Student: How does a binder hold on to a helical surface where leucine, alanine and tyrosine lie among charged arginines and glutamates? That is the problem posed by this site on a polyketide cyclase/dehydrase/lipid transport protein from an unclassified Rhodococcus.

The target sequence is: MVATHKLSNSHITVSGRLSADRLAELAHYVAENAGSTAKIRFEGSQAGTISYSIRSWVGASMMTFDVHITNQGDCSSAKSKIDMFKTTQQTMFFIPVTPKQLLGYSMYKRFMEGLALAVRAEDPNADVQIIEQPQFV

The starting nanobody is: QVQLVETGGGLVQPGGSLKLSCAASGSISSIDVLGWYRQAPGKQRELVATMWKDGTTYSEDSVKGRFTISRDNAKNTVYLQMNSLKPEDTAVYYCNAISLGFDIKEYWGQGTQVTVSS

Tutor: It has to cover the nonpolar patches while leaving charged groups a partner or access to water. At the start, the nanobody's Asp32, Trp52 and Leu100, one from each binding loop (CDR), gather around target Tyr29, while CDR3 also lies along the helix carrying target Arg110 and Leu117. All structures and outcomes here are computed rather than measured, so real binding may differ.

Student: What does Glu106Asp in CDR3 do?

Tutor: It gives a predicted gain and becomes the template, the design on which further swaps are made. Glu106 only grazes target Leu117, whereas the shorter Asp106 forms a salt bridge with target Arg120. That pairing may outweigh the contacts lost between binder Tyr58 and target Arg17, and between binder Phe102 and target Gly35.

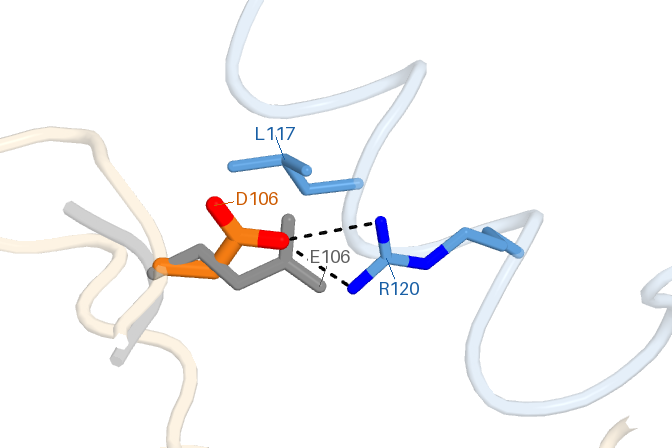
Glu106Asp near target Leu117 and Arg120, with the old side chain gray, the new one orange and target residues blue. Each close-up shows one of several predicted models, with close polar atoms joined by dashes; the text counts only contacts that most of the models share.

Student: And Gly101Phe, in the same loop?

Tutor: This variant scores below the template. The glycine backbone hydrogen-bonds to target Arg110, while phenylalanine rests against target Asn33 instead. Placing a ring beside a polar amide seems a poor exchange for that bond.

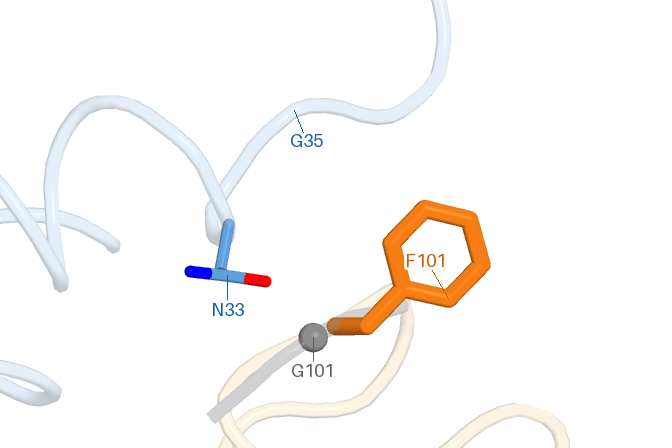
Gly101Phe with target Asn33 and Gly35.

Student: How about Phe102His + Ile104Thr, also in CDR3?

Tutor: The modelled interface deteriorates. His102 keeps the backbone hydrogen bond to target Arg110 and adds another, but binder Gly101 loses its own. Ile104 covers target Ala34, Arg110, Glu113 and Gly114, whereas the smaller, polar threonine reaches only Glu113. Lost packing is a plausible cause, though neither swap is tested alone.

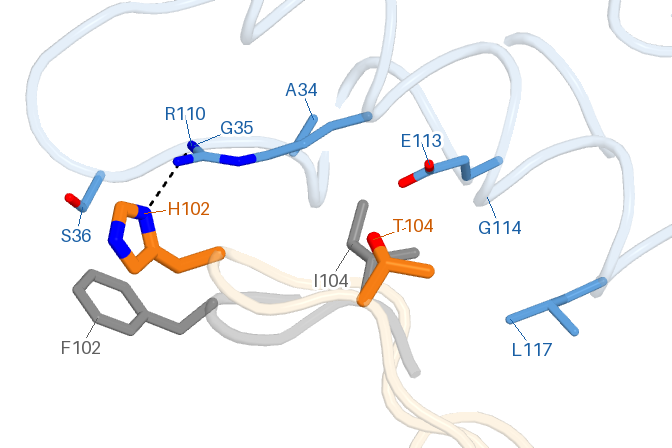
Phe102His + Ile104Thr with target Ala34, Arg110, Glu113 and Gly114.

Student: What happens with Asp32Trp + Thr50Phe, in CDR1 and CDR2?

Tutor: Predicted affinity falls sharply. In the template, Asp32 lies against target Tyr29 and hydrogen-bonds to it, while Thr50 touches target Ala121 and bonds to its backbone. Bulky rings may fit neither polar contact, but the variant has no reliable modelled placement to inspect.

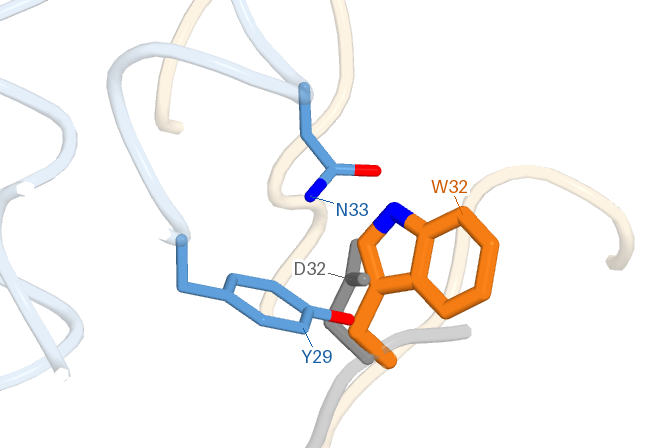
Asp32Trp laid onto the earlier design's pose, beside target Tyr29 and Asn33.

Student: And Trp52Tyr + Phe102Thr, in CDR2 and CDR3?

Tutor: That is a predicted loss. Trp52 spreads over target Leu26, Tyr29, Ala118 and Glu122, hydrogen-bonding to the last. Tyr52 bonds to target Arg22 and Glu122 but packs only against Tyr29. Thr102 preserves the backbone bond to target Arg110. Elsewhere, binder Tyr37 replaces Thr50 at target Ala121, and binder Leu47 leaves target Pro124.

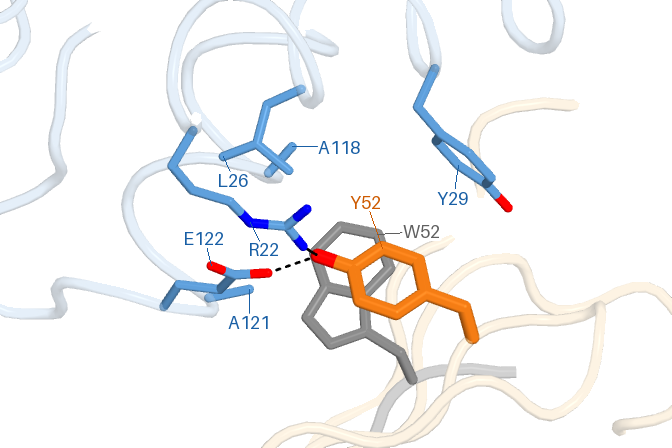
Trp52Tyr with target Arg22, Leu26, Tyr29, Ala118 and Glu122.

Student: What does Trp52Tyr do by itself?

Tutor: It also scores below the template. Tyrosine again bonds to target Arg22 and Glu122, and here touches Leu26 as well as Tyr29, but the packing against Ala118 and Glu122 is gone. Binder Tyr37 again takes over Thr50's bond to target Ala121. With the swap isolated, it appears that an added hydrogen bond cannot replace tryptophan's broad ring surface.

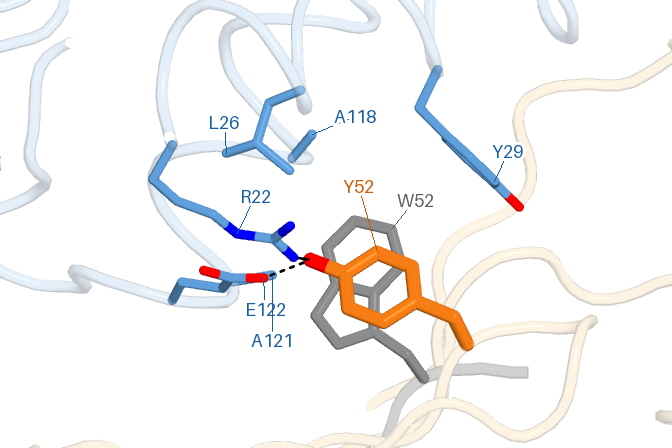
Trp52Tyr alone, with target Arg22, Leu26, Tyr29, Ala118 and Glu122.

Student: What about Asp32Asn?

Tutor: It is computed to be strongly unfavorable. Asn32 still lies against target Tyr29, but their hydrogen bond now involves backbone, and a new one reaches target Asn33. Binder Thr50 stops packing against target Ala121. These modest shifts do not explain so large a loss. Since the two side chains are similar in size, aspartate's charge or bonding geometry may be what matters.

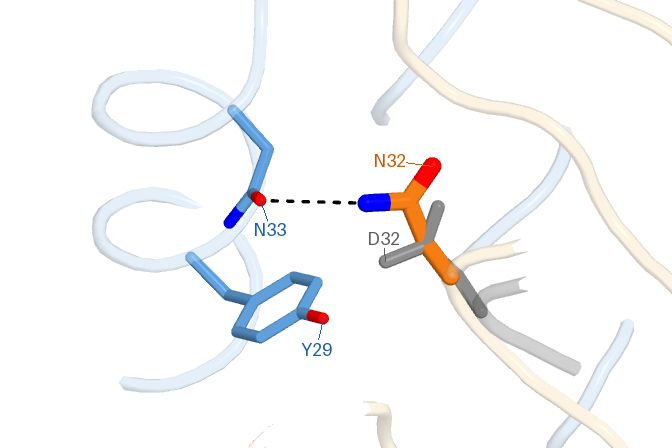
Asp32Asn with target Tyr29 and Asn33.

Student: How does Asp32Phe + Ile104Val fare?

Tutor: It scores far below the template, and its placement is too uncertain to read contacts from. Phenylalanine cannot reproduce aspartate's hydrogen bond to target Tyr29, while valine trims the side chain lying on target Arg110 and Gly114. The asparagine result makes binder position 32 the likelier culprit.

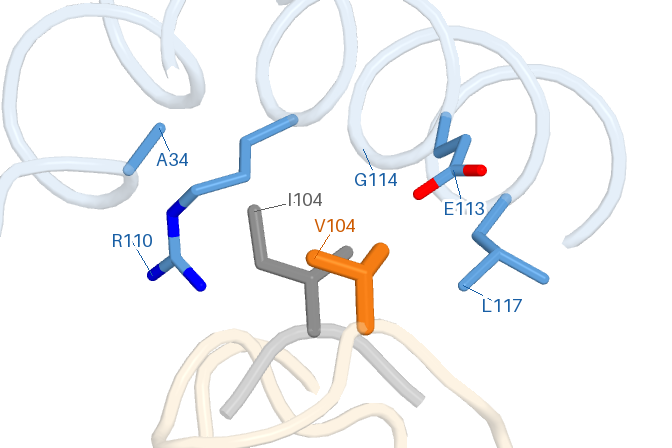
Ile104Val with target Ala34, Arg110, Glu113 and Gly114.

Student: And Asp32Pro + Leu100Gly?

Tutor: The predicted loss is large, with no dependable pose. Binder Leu100 normally covers target Tyr29, Gly114 and Leu117, and glycine has no side chain to do so. Proline removes the carboxylate facing target Tyr29 and constrains CDR1. Either swap could be responsible.

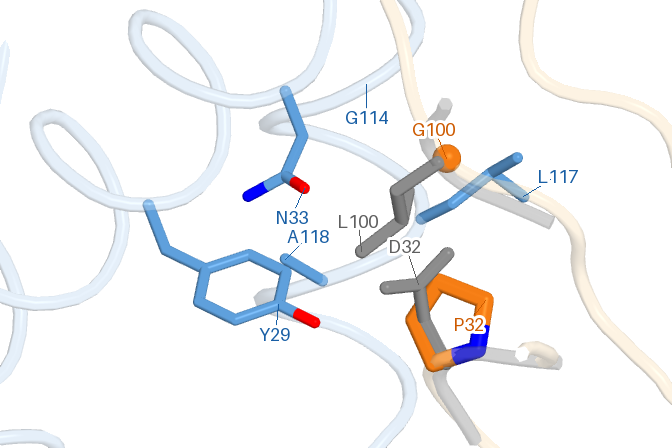
Asp32Pro + Leu100Gly laid onto the earlier design's pose, with target Tyr29, Gly114 and Leu117.

Student: What comes of Asp32Leu + Ile104Met?

Tutor: Predicted affinity drops steeply. Leucine has roughly aspartate's shape but no polar group for target Tyr29, and methionine replaces a compact, branched contact near target Gly114 with a flexible chain. These are only possible reasons, since the new contacts are unresolved.

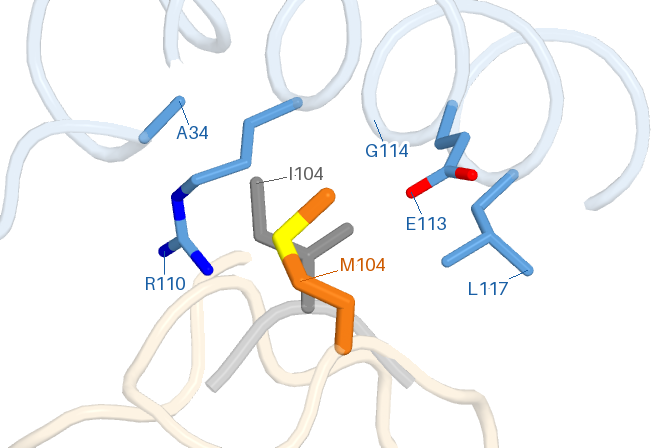
Ile104Met with target Ala34, Arg110, Glu113 and Gly114.

Student: What about Thr50Asp + Lys53Pro, both in CDR2?

Tutor: The pair is computed to be very unfavorable, and the binder's position becomes uncertain. Thr50 bonds to the backbone of target Ala121, while Lys53 merely brushes target Tyr29. Aspartate might put a charge against a backbone oxygen, and proline might distort the loop beside binder Trp52.

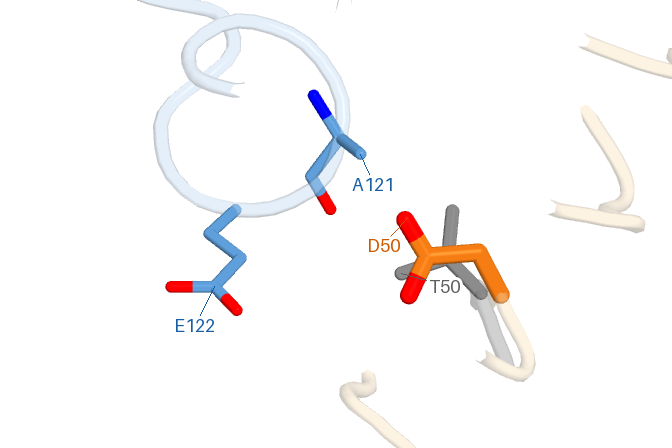
Thr50Asp laid onto the earlier design's pose, with target Ala121 and Glu122.

Student: And Phe102His + Ile104Phe?

Tutor: This variant scores far below the template and yields no trustworthy arrangement. The same histidine paired with Thr104 costs less, which points toward Phe104. A rigid ring may be too large where isoleucine fits among target Ala34, Arg110, Glu113 and Gly114.

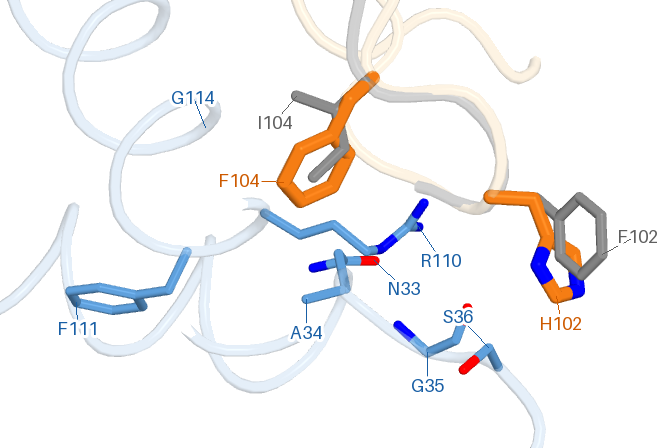
Phe102His + Ile104Phe with target Ala34, Ser36, Arg110 and Gly114.

Student: How does Trp52Phe + Leu100Met turn out?

Tutor: It brings a large predicted loss, without a clear docking position. Phenylalanine is smaller than tryptophan and lacks the ring NH that can bond to target Glu122. Methionine changes the shape presented to target Tyr29, Gly114 and Leu117. Staying hydrophobic is apparently not enough, though the blame cannot be divided.

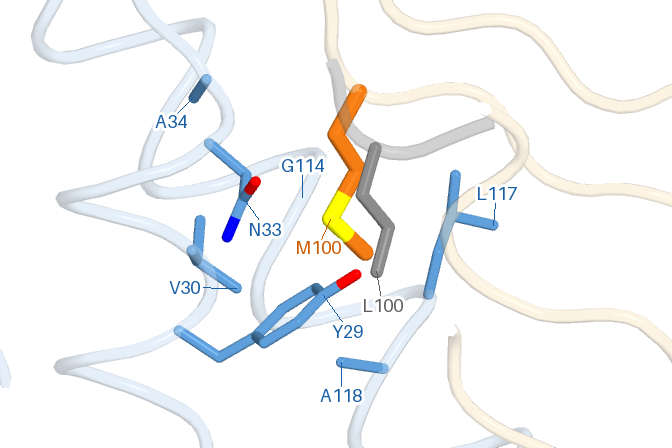
Leu100Met with target Tyr29, Gly114 and Leu117.

Student: What of Ile98Ser + Leu100Gln in CDR3?

Tutor: The modelled interface deteriorates severely, leaving no contacts that can be trusted. Both original side chains lie against target Leu117. Polar replacements probably cover that greasy patch poorly and cost more to pull out of water.

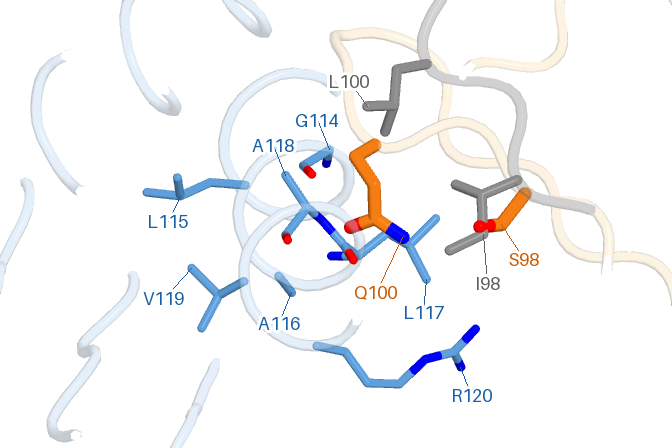
Ile98Ser + Leu100Gln laid onto the earlier design's pose, with target Gly114, Leu117 and Ala118.

Student: And Phe102Tyr + Ile104Val?

Tutor: Predicted affinity rises, and this becomes the template. Tyr102 keeps the backbone bond to target Arg110 and adds packing against target Ser36. Val104 gives up target Ala34 but retains Arg110, Glu113 and Gly114. Binder Leu47 and Trp108 now meet target Ala121 and Arg120 respectively, although binder Leu100 leaves target Leu117 and binder Gly101 loses its backbone bond. Neither swap can claim the gain alone, but valine is evidently tolerated here, which casts more suspicion on its earlier partner, Asp32Phe.

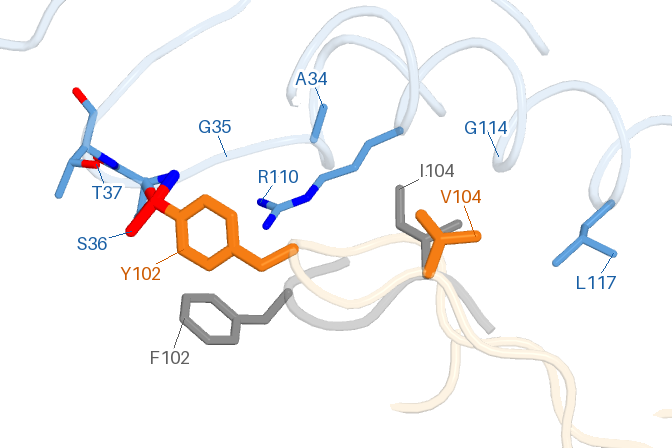
Phe102Tyr + Ile104Val with target Ala34, Ser36, Arg110 and Gly114.

Student: What does Tyr58Asn + Ile98Val do, in CDR2 and CDR3?

Tutor: It scores below the new template. Asn58 keeps tyrosine's contact with target Glu122 and adds a bond to its backbone, and Val98 still touches target Leu117. The cost may lie elsewhere: target Arg120 loses both its salt bridge to binder Asp106 and a hydrogen bond to binder Asn96, and binder Val104 leaves target Gly114.

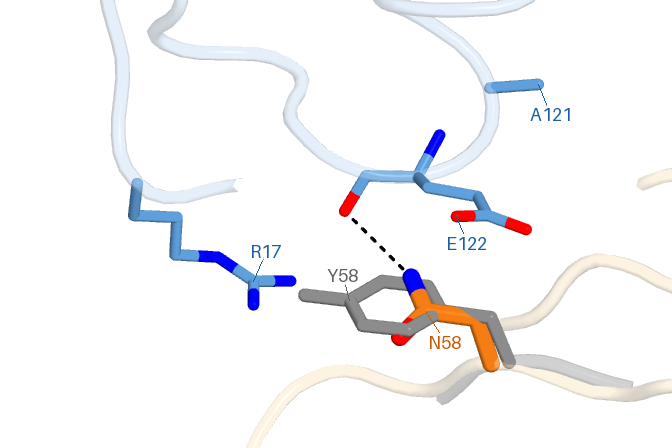
Tyr58Asn with target Arg17, Ala121 and Glu122.

Student: How about Tyr58Val + Gly101Thr?

Tutor: The modelled interface improves, so both swaps join the template. Val58 hardly reaches target Glu122, where tyrosine rested. Gly101 only skims target Asn33 and Ala34, whereas Thr101 restores the backbone bond to target Arg110, perhaps by steadying the loop. Binder Tyr37, in the framework, bonds to the backbone of target Ala121 and packs against it and Pro124, as binder Leu47 and Thr50 withdraw from that alanine. The two swaps' contributions cannot be separated.

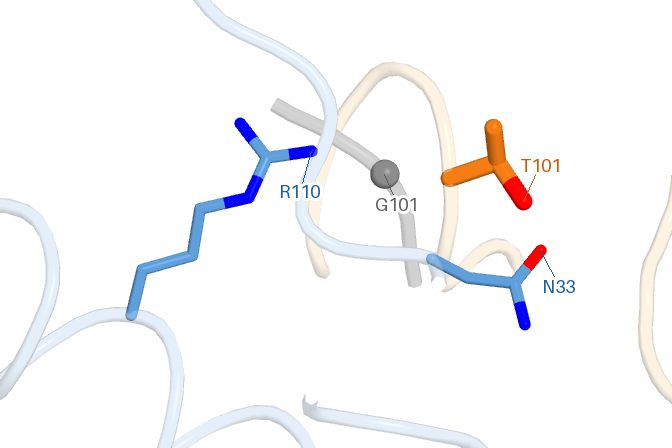
Gly101Thr with target Asn33 and Arg110.

Student: And Val58Ala + Asp106Glu?

Tutor: The result is a predicted loss, so the template stays. Binder position 58 remains marginal to target Glu122, and either acid at binder position 106 rests on target Leu117. The backbone bond to target Arg110 passes from binder Thr101 to Tyr102, which also meets target Ser36. Binder Tyr37 and Gln44 lose packing against target Ala121 and Asn125 respectively. That may matter, since contacts at the swapped positions explain little.

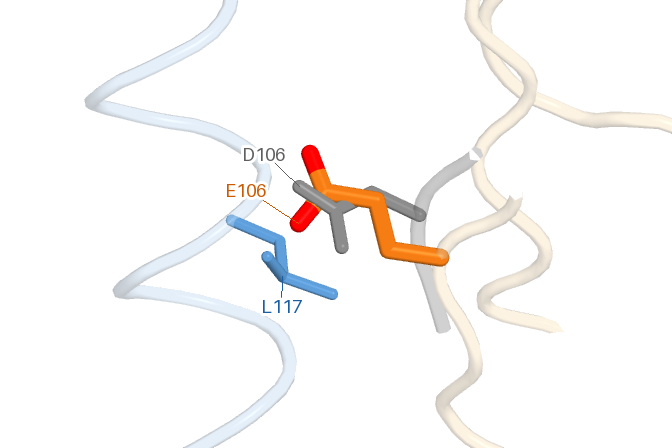
Asp106Glu with target Leu117.

Student: Which design comes out best overall?

Tutor: The one carrying Tyr58Val + Gly101Thr + Phe102Tyr + Ile104Val + Glu106Asp. It scores far above the start, and its interface is predicted with confidence.

Its sequence is: QVQLVETGGGLVQPGGSLKLSCAASGSISSIDVLGWYRQAPGKQRELVATMWKDGTTVSEDSVKGRFTISRDNAKNTVYLQMNSLKPEDTAVYYCNAISLTYDVKDYWGQGTQVTVSS

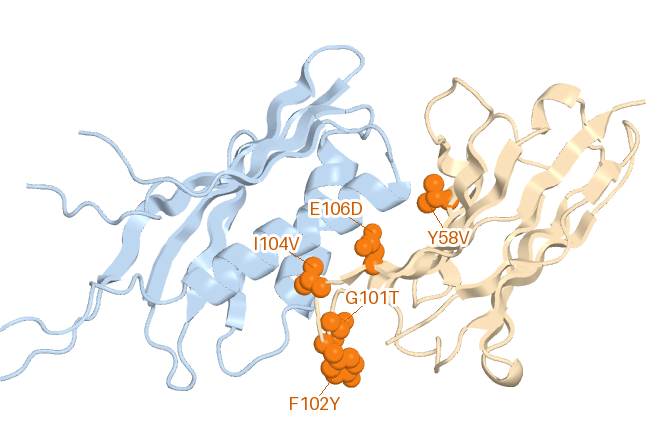
The final complex, with the target pale blue, the binder pale orange and side chains that differ from the start as orange spheres.

Student: So what does this target want from a binder?

Tutor: Around target Tyr29, the predictions favor keeping binder Asp32 for its hydrogen-bonding carboxylate and Trp52 for its broad ring and bond to target Glu122. Even a conservative single swap scores lower at each. Along the helix from target Arg110 to Ala121, they favor branched nonpolar side chains: binder Ile98, Leu100 and valine or isoleucine at 104. Binder Thr101 adds a backbone bond to target Arg110, and framework Tyr37 and Leu47 cover target Pro124.

Aspartate is favored over glutamate at binder position 106, although its salt bridge is not among the final contacts. Binder Val58, Thr101, Tyr102 and Val104 are supported only as members of pairs. The predictions argue against replacing Asp32, shrinking Trp52, making the nonpolar CDR3 contacts polar, or putting phenylalanine at binder position 101 or 104. They also favor preserving existing packing over trading it for an extra hydrogen bond.